Designing a minibinder against a DUF1353 domain-containing protein

The target is a DUF1353 domain-containing protein from a Verrucomicrobiota bacterium, and the sequence used here may be just one domain of it.

Target sequence: MSDQFLNELNLWCLSRQEAIAATGNANSPYFKLITPLQYRSTLLGGIIEVPKDFLSDLGSIPRTVWWWLSPDDYDISYPSVVHDYIYKQKGDLSAQQLPQKRVNRETADRVLREAMAAVGASGFRQTVVYNAVRTFGPRW

The starting minibinder, 75 residues long: SDYYYYEFGNPGYPGRVEILIVELVRAAYLGDAKALEKTYKELIAEAKKYPSADMKRARVGATEFYEKVKRKLAQ

The two are predicted to dock like this:
Amino acid sequence: MSDQFLNELNLWCLSRQEAIAATGNANSPYFKLITPLQYRSTLLGGIIEVPKDFLSDLGSIPRTVWWWLSPDDYDISYPSVVHDYIYKQKGDLSAQQLPQKRVNRETADRVLREAMAAVGASGFRQTVVYNAVRTFGPRW
Amino acid sequence: SDYYYYEFGNPGYPGRVEILIVELVRAAYLGDAKALEKTYKELIAEAKKYPSADMKRARVGATEFYEKVKRKLAQ
């Protein structure tokens, strides 16, 4: 198991009613972090913290990945939350204790690959997921 | 292009293998079952040129990806 993830991922899967109340969206599952998730990134030069109460739909990852991998697979579950956070912030990391205060989409996607490597994902899985987000990830 | 291979500073797969992975992802995303099958077969053939443990794992991974995406596209 990776020592780059400093704590366990603890998610609350929102009911439809909860998701509507929080986001206005009834058609996507949402997950709320009930504790922060901290990832030590060599690429970012420090620890990025996904805060408690962050709402993730894992929407930074193209749906084709989820046809192939389970969202609870350790190769992608922790990394995908970090990636979705950076995407939802549109690369604004100024609230973090990091030297880079703003990153672009390519850097966010490289962080996803780095995190997958850190949890032991195969080179094939890293390559497919990285190319999926580079090519088909949401723009910002 | 092959330049994705060098962006992170880590070696990926040999050039054509990497390109075929990109094309496989594209075919899957676009829902193009014919391109998916064609690209998968080319990827397996290209990967077999490299007799390493990493490449054997890549072929297993590619097969898993192809079968799951193919199944999804057939729904």

The site is mostly helical. It includes the target's aromatic Trp67, Trp68, Phe124 and Phe136, the small Thr127, Val128 and Ala132, the polar Asn131, and Arg110, Arg113 and Arg125, with Leu43, Pro62 and Ser122 in loops. The binder meets it with a loop near its N terminus and with its first and third helices.

Every structure and outcome here is a computed prediction, untested by experiment. Each mutant is built on the running best, initially the starting design, and compared with it.

What happens with F8N/I21Q, in the binder's loop and first helix? The pair is predicted to diminish binding sharply. Phe8 lies against the target's Leu43, Arg110, Arg113 and Glu114, and Ile21 against its Phe124, Thr127 and Val128. Both become polar amides, probably poor covers for those surfaces, and the mutant cannot be placed reliably.

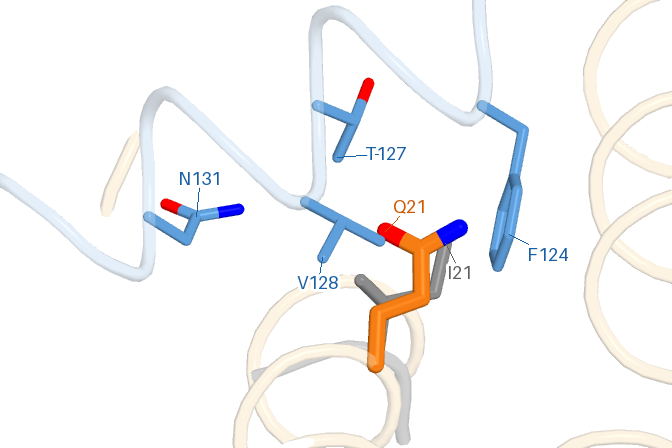
I21Q beside the target's Phe124, Thr127, Val128 and Asn131, with the old side chain gray, the new one orange and the target's residues blue. These views use one predicted model apiece and draw its polar contacts as dashes; some don't hold up in repeat predictions, and the text doesn't count them.

How about E18L/I21E, which moves a negative charge along the first helix? Again a large loss of binding is predicted. Glu18 only grazes the target's Thr127 and Asn131, whereas position 21 faces a largely nonpolar patch, where a carboxylate would be costly to bury. No dependable arrangement emerges to confirm this.

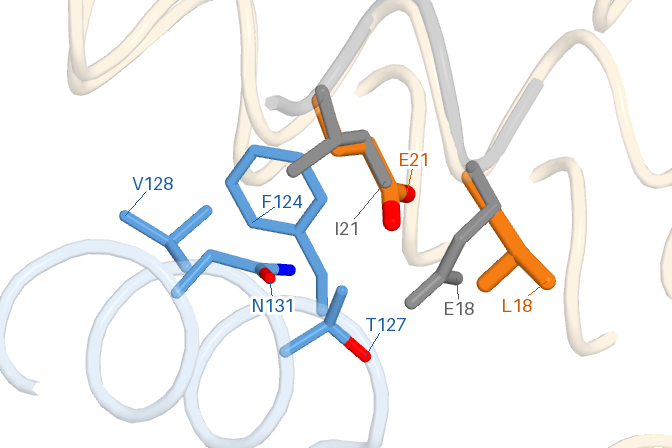
I21E and E18L, overlaid on the earlier design's position, with the target's Phe124, Thr127, Val128 and Asn131.

What of the loop changes Y4F/Y13I? They are predicted to diminish binding greatly. The binder docks differently, and Phe4 rests on the target's Asn131, which Tyr4 only brushed. Tyr13 had covered the target's Gly123, Phe124 and Thr127 and hydrogen-bonded to the Phe124 backbone. Isoleucine, shorter and with no hydroxyl, holds no lasting contact, a plausible source of the loss.

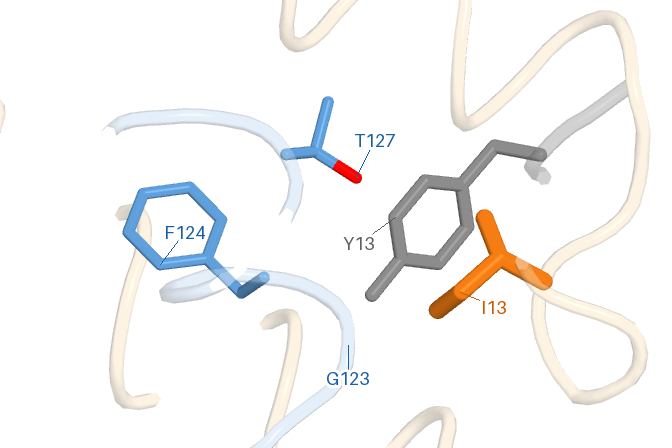
Y13I with the target's Gly123, Phe124 and Thr127.

And E18A/A62I, in the first and third helices? This mutant is predicted to diminish binding. Ala18 gives up glutamate's faint contacts. Ile62 touches the target's Phe124 just as alanine did, while the binder's Ile21 loses the target's Val128. The extra bulk gains no new partner and may disturb the fit nearby.

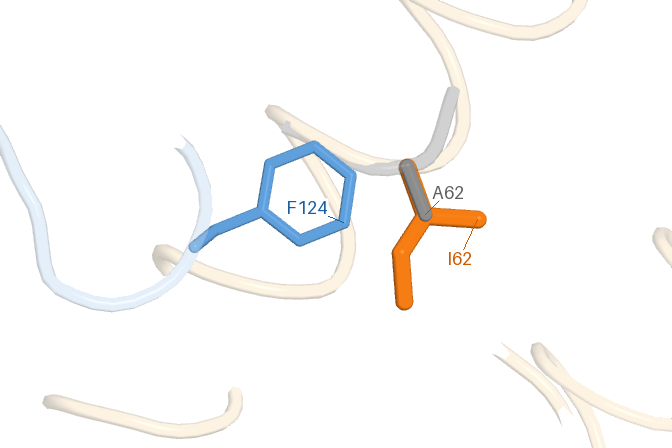
A62I with the target's Phe124.

What does V25L/E64Q do? Predicted binding falls steeply, and no trustworthy complex is found. Val25 nestles against the target's Val128, Ala132 and Phe136, where leucine may be too long. Glu64 rests on the target's Trp68 and forms a salt bridge with its Arg125, which neutral glutamine cannot do. Either change could be responsible.

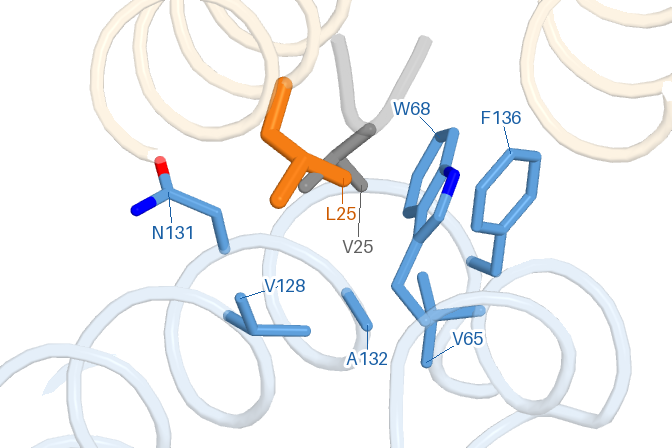
V25L among the target's Trp68, Val128, Ala132 and Phe136.

How do the neighbouring changes E7K/F8W fare? They are predicted to diminish binding severely. Glu7 sits near the like charge of the target's Glu106, so lysine might seem a natural fit, but it finds no stable partner and the hydrogen bond to the target's Tyr130 disappears. The larger Trp8 keeps only the target's Arg110, and the binder's Tyr13 slips off the target's Thr127.

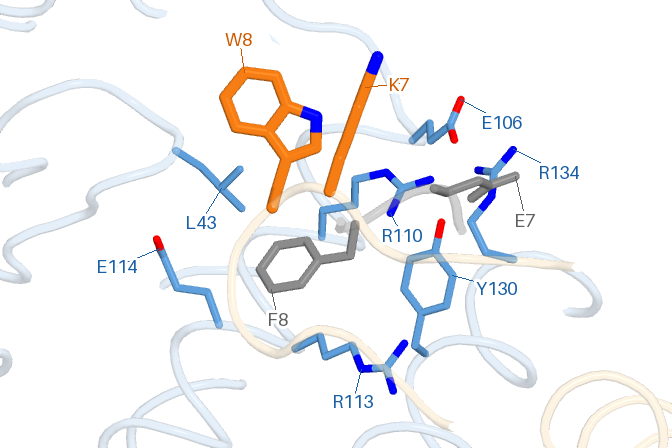
F8W and E7K with the target's Leu43, Glu106, Arg110, Arg113, Glu114 and Tyr130.

What follows from adding positive charges with E7R/V25K? The prediction is much weaker binding, with no reliable placement. Arginine replaces the glutamate that bonded to the target's Tyr130. Lysine puts a long, charged chain where valine met the target's Val128, Ala132 and Phe136, a hydrophobic patch that would seem to offer it no compensation.

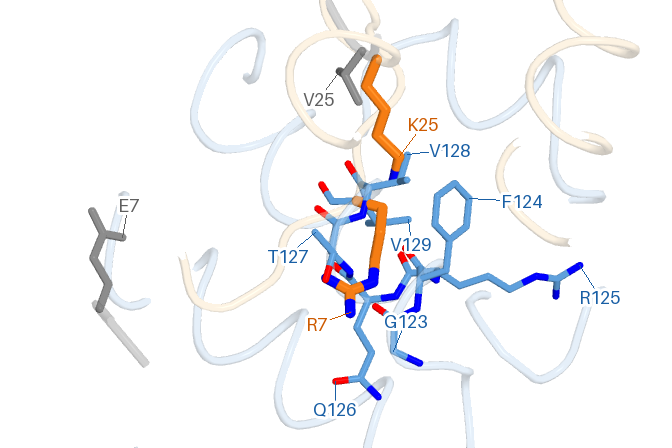
E7R and V25K, overlaid on the earlier design's position, with the target's stretch from Gly123 to Val129.

What about A58S/L73Y, both in the third helix? Together they are predicted to diminish binding. Ala58 hardly reaches the target's Phe124, whereas serine rests on it and hydrogen-bonds to the target's backbone at Gly123 and Phe124. But Tyr73 loses leucine's contact with the target's Trp67, and the binder shifts. Its Glu18 and Asp54 gain contacts, while its Tyr13 and Ile21 lose some packing, apparently an unfavorable trade.

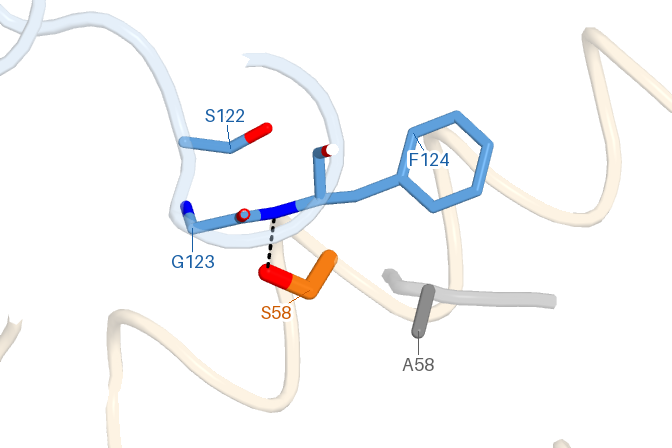
A58S with the target's Ser122, Gly123 and Phe124.

Where does Y29H/K72L lead? It is predicted to diminish binding markedly. Tyr29 lies on the target's Pro62 and Phe136, and Lys72 on its Trp67. In the mutant the binder sits another way: His29 hydrogen-bonds to the target's Asp73 and meets its Trp66, Ile76 and Arg125, while Leu72 lands on its Phe124 and Thr127. These contacts belong to a different arrangement and do not seem to replace the originals.

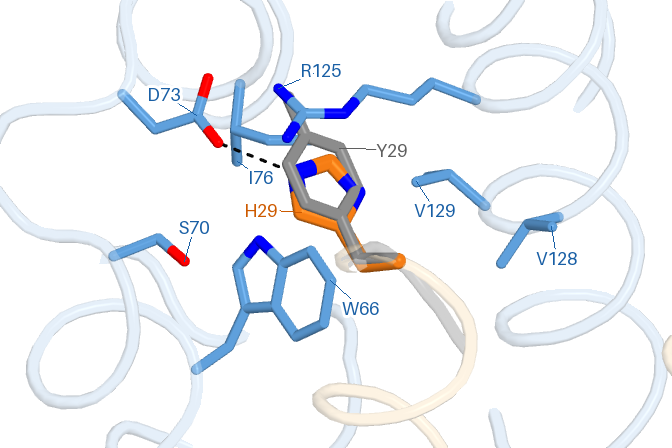
Y29H, with the old binder overlaid on the new arrangement, near the target's Trp66, Asp73, Ile76 and Arg125.

What if one side chain shrinks and another grows, as in I21A/G61R? Predicted binding drops heavily, and the binder's position becomes uncertain. Alanine is probably too short to span the target's Phe124, Thr127 and Val128 as isoleucine does. Gly61 skims the target's Trp68 and Phe124, so there may be little room for arginine.

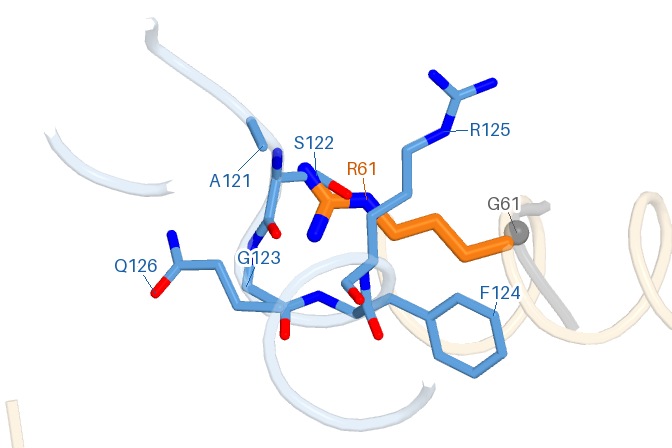
G61R, overlaid on the earlier design's position, with the target's stretch from Ala121 to Gln126.

How does A58M/K72T compare? It is predicted to diminish binding by a wide margin. Met58 reaches the target's Phe124 better than alanine, but the short Thr72 leaves its Trp67. As the binder shifts, its Glu18 engages the target's Arg113 and Thr127, while its Tyr13 lets go of the target's Phe124 and Thr127. Even a new salt bridge appears not to repay those losses.

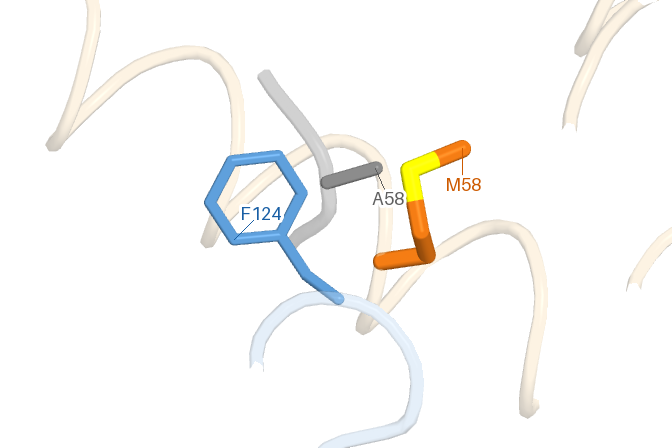
A58M with the target's Phe124.

What comes of F8Y/L73R? Binding is predicted to be far weaker. The binder docks elsewhere or at another angle, with Tyr8 off the target's Leu43 and Arg110 patch and Arg73 off its Trp67. Tyrosine adds only a hydroxyl, while arginine replaces a hydrophobe with a charge, but this mutant cannot separate their effects.

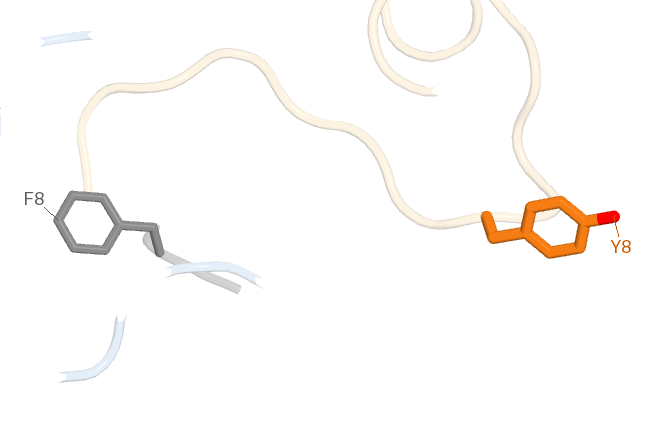
F8Y, with the old binder overlaid on the new arrangement and no target residue near enough to draw.

And valine in both helices, I21V/K68V? This is predicted to diminish binding strongly. Lys68 lies along the target's Trp68 and hydrogen-bonds to its backbone, which valine's side chain cannot do. Neither valine keeps a stable contact, the binder shifts, and its Glu64 loses the salt bridge to the target's Arg125. Reach may matter here as well as hydrophobicity.

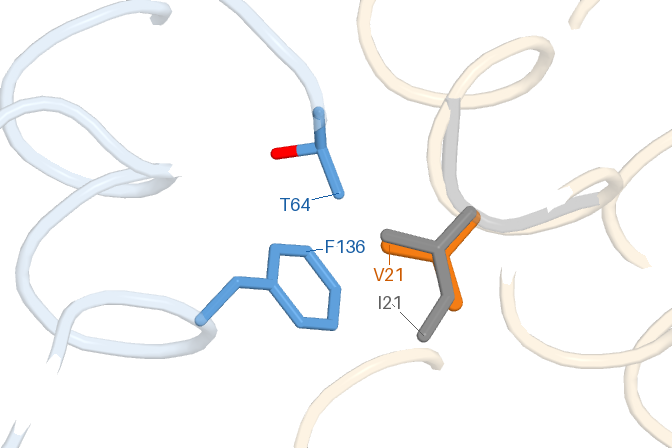
I21V, with the old binder overlaid on the new arrangement, near the target's Thr64 and Phe136.

What is the effect of I21S/A28H in the first helix? A major loss of binding is predicted. The binder takes a different orientation: Ser21 only brushes the target's Arg63, Trp66 and Trp67, and His28 meets its Pro71, where alanine had grazed its Thr64 and Trp67. A small polar serine probably cannot hold the Phe124 patch as isoleucine did.

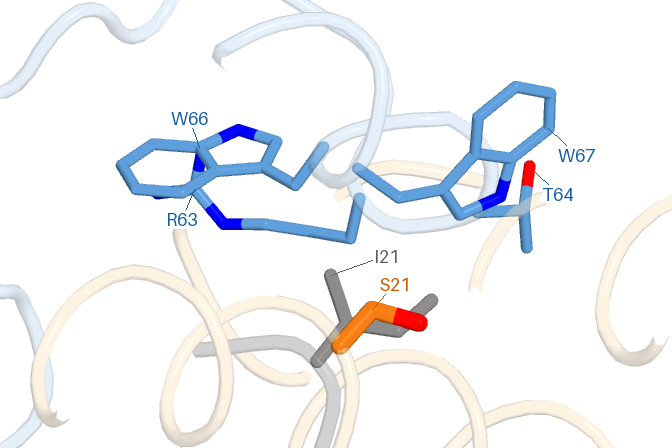
I21S, with the old binder overlaid on the new arrangement, near the target's Arg63, Thr64, Trp66 and Trp67.

What does exchanging valine and alanine, V25A/A58V, achieve? It is predicted to diminish binding substantially. Ala25 keeps the target's Val128 but loses its Ala132 and Phe136, and Val58 still scarcely reaches its Phe124. The binder shifts, its Tyr29 gaining the target's Thr64 and its Tyr13 no longer resting on the target's Phe124 and Thr127. Alanine likely leaves the patch underfilled.

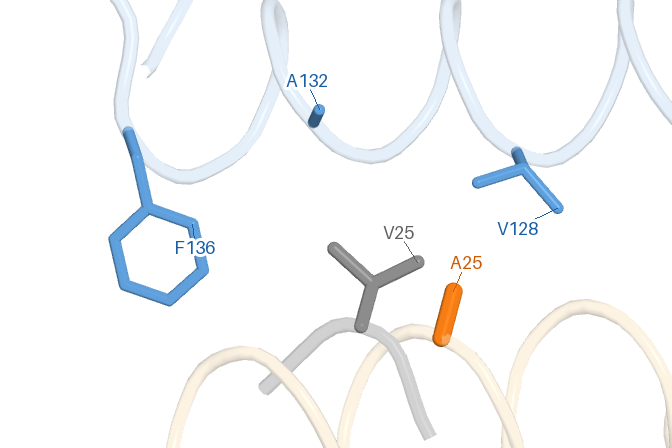
V25A with the target's Val128, Ala132 and Phe136.

How about F8Y/R57E, in the loop and third helix? The pair is predicted to boost binding and becomes the running best. Arg57 had no lasting contact, whereas Glu57 rests on the target's Ser122 and hydrogen-bonds to the backbone of its Gly123 and Phe124. Backbone amides at the start of a helix suit a carboxylate well. Tyr8 holds no stable contact here, so Glu57 is the likelier contributor, though it is not tested alone.

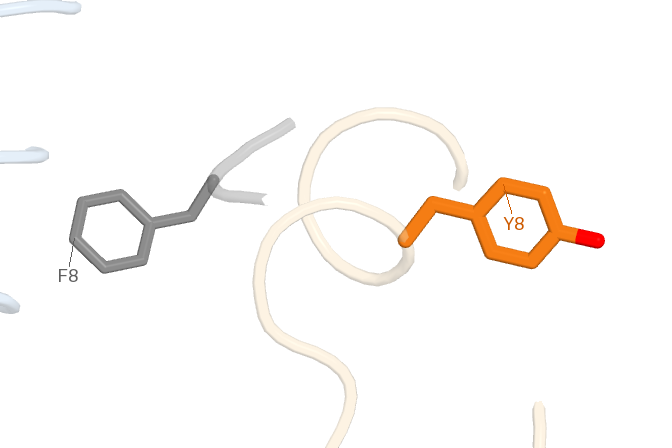
F8Y, with the old binder overlaid on the new arrangement and no target residue within drawing range.

What do L30H/K72R do on this background? They are predicted to boost binding, and both are carried forward. His30 just reaches the target's Phe136, which leucine did not. Arg72 lies on the target's Trp67 as lysine did, and its flat guanidinium may suit the ring better. Yet the binder's Glu57 loses its bond to the target's Gly123, so the contacts do not clearly explain the gain.

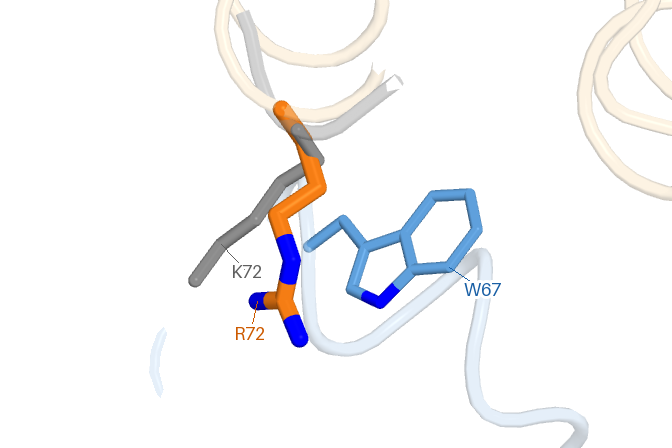
K72R with the target's Trp67.

What happens with leucine at two positions, V22L/R72L? This is predicted to diminish binding, so the running best stands. Leu22 touches the target's Asn131 as valine did, and Leu72 still touches its Trp67. With the partners unchanged the cause is unclear, though leucine cannot make a cation–π interaction with tryptophan as arginine or lysine can.

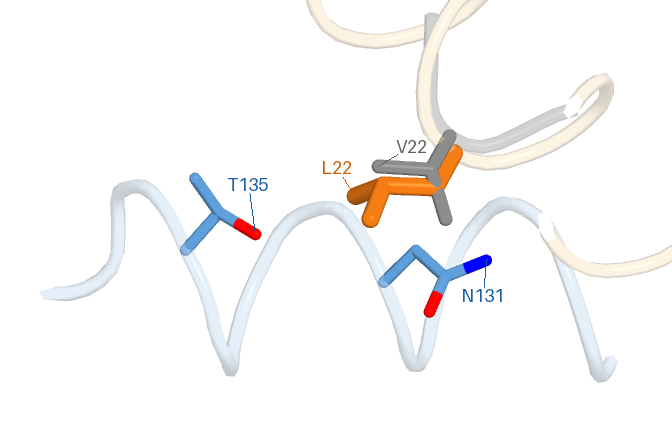
V22L with the target's Asn131 and Thr135.

And V22N/R26A, a turn apart in the first helix? The mutant is predicted to boost binding and becomes the running best. Asn22 keeps valine's contact with the target's Asn131 and adds a hydrogen bond, a plausible benefit of pairing amides. Ala26 still touches the target's Phe136 without arginine's bulk. The binder shifts and its Ile21 leaves the target's Val128, so that contact seems dispensable here.

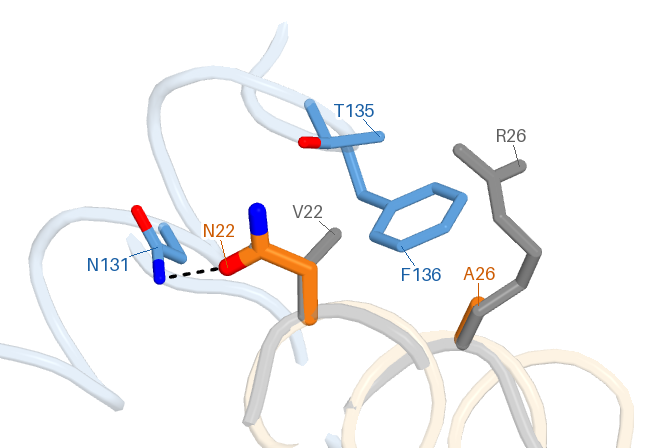
V22N and R26A with the target's Asn131, Thr135 and Phe136.

That mutant is the overall best. It carries F8Y/V22N/R26A/L30H/R57E/K72R and is predicted to bind far better than the starting design, with a confidently modelled interface.

Its sequence: SDYYYYEYGNPGYPGRVEILINELVAAAYHGDAKALEKTYKELIAEAKKYPSADMKEARVGATEFYEKVKRRLAQ

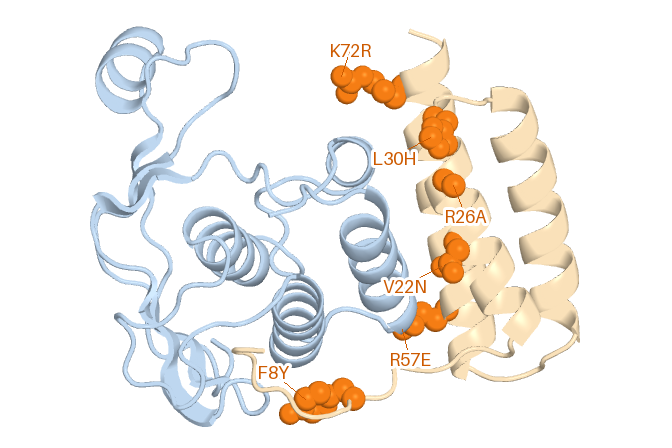
The whole final complex, with the target pale blue, the binder pale orange and side chains that differ from the start as orange spheres.

So what does this target want? Since changes come in pairs, lessons about single positions are inferences. The predictions favor a hydrophobic centre, with the binder's Ile21 on the target's Phe124 and Thr127, and Val25 on its Val128, Ala132 and Phe136. Aromatic residues surround it: the binder's Tyr13 on the target's Phe124, Tyr29 on its Pro62 and Phe136, and Phe65 on its Trp68, Phe124 and Val128. In the best design, the binder's Tyr6 and Tyr8 also cover the target's Leu43, with Tyr8 reaching its Arg110.

For the target's tryptophans, the predictions favor long cationic side chains at binder positions 68 and 72, alongside the nonpolar Val69 and Leu73. They favor polar groups with definite partners: the binder's Asn22 at the target's Asn131, Glu57 by its Ser122, and Glu64 at its Arg125. Alanine serves at binder positions 26, 58 and 62.

The predictions argue against making binder positions 21 and 25 polar, charged or differently sized, against shortening 68 or 72, and against new contacts that come at the price of pulling the binder's Tyr13 off the target.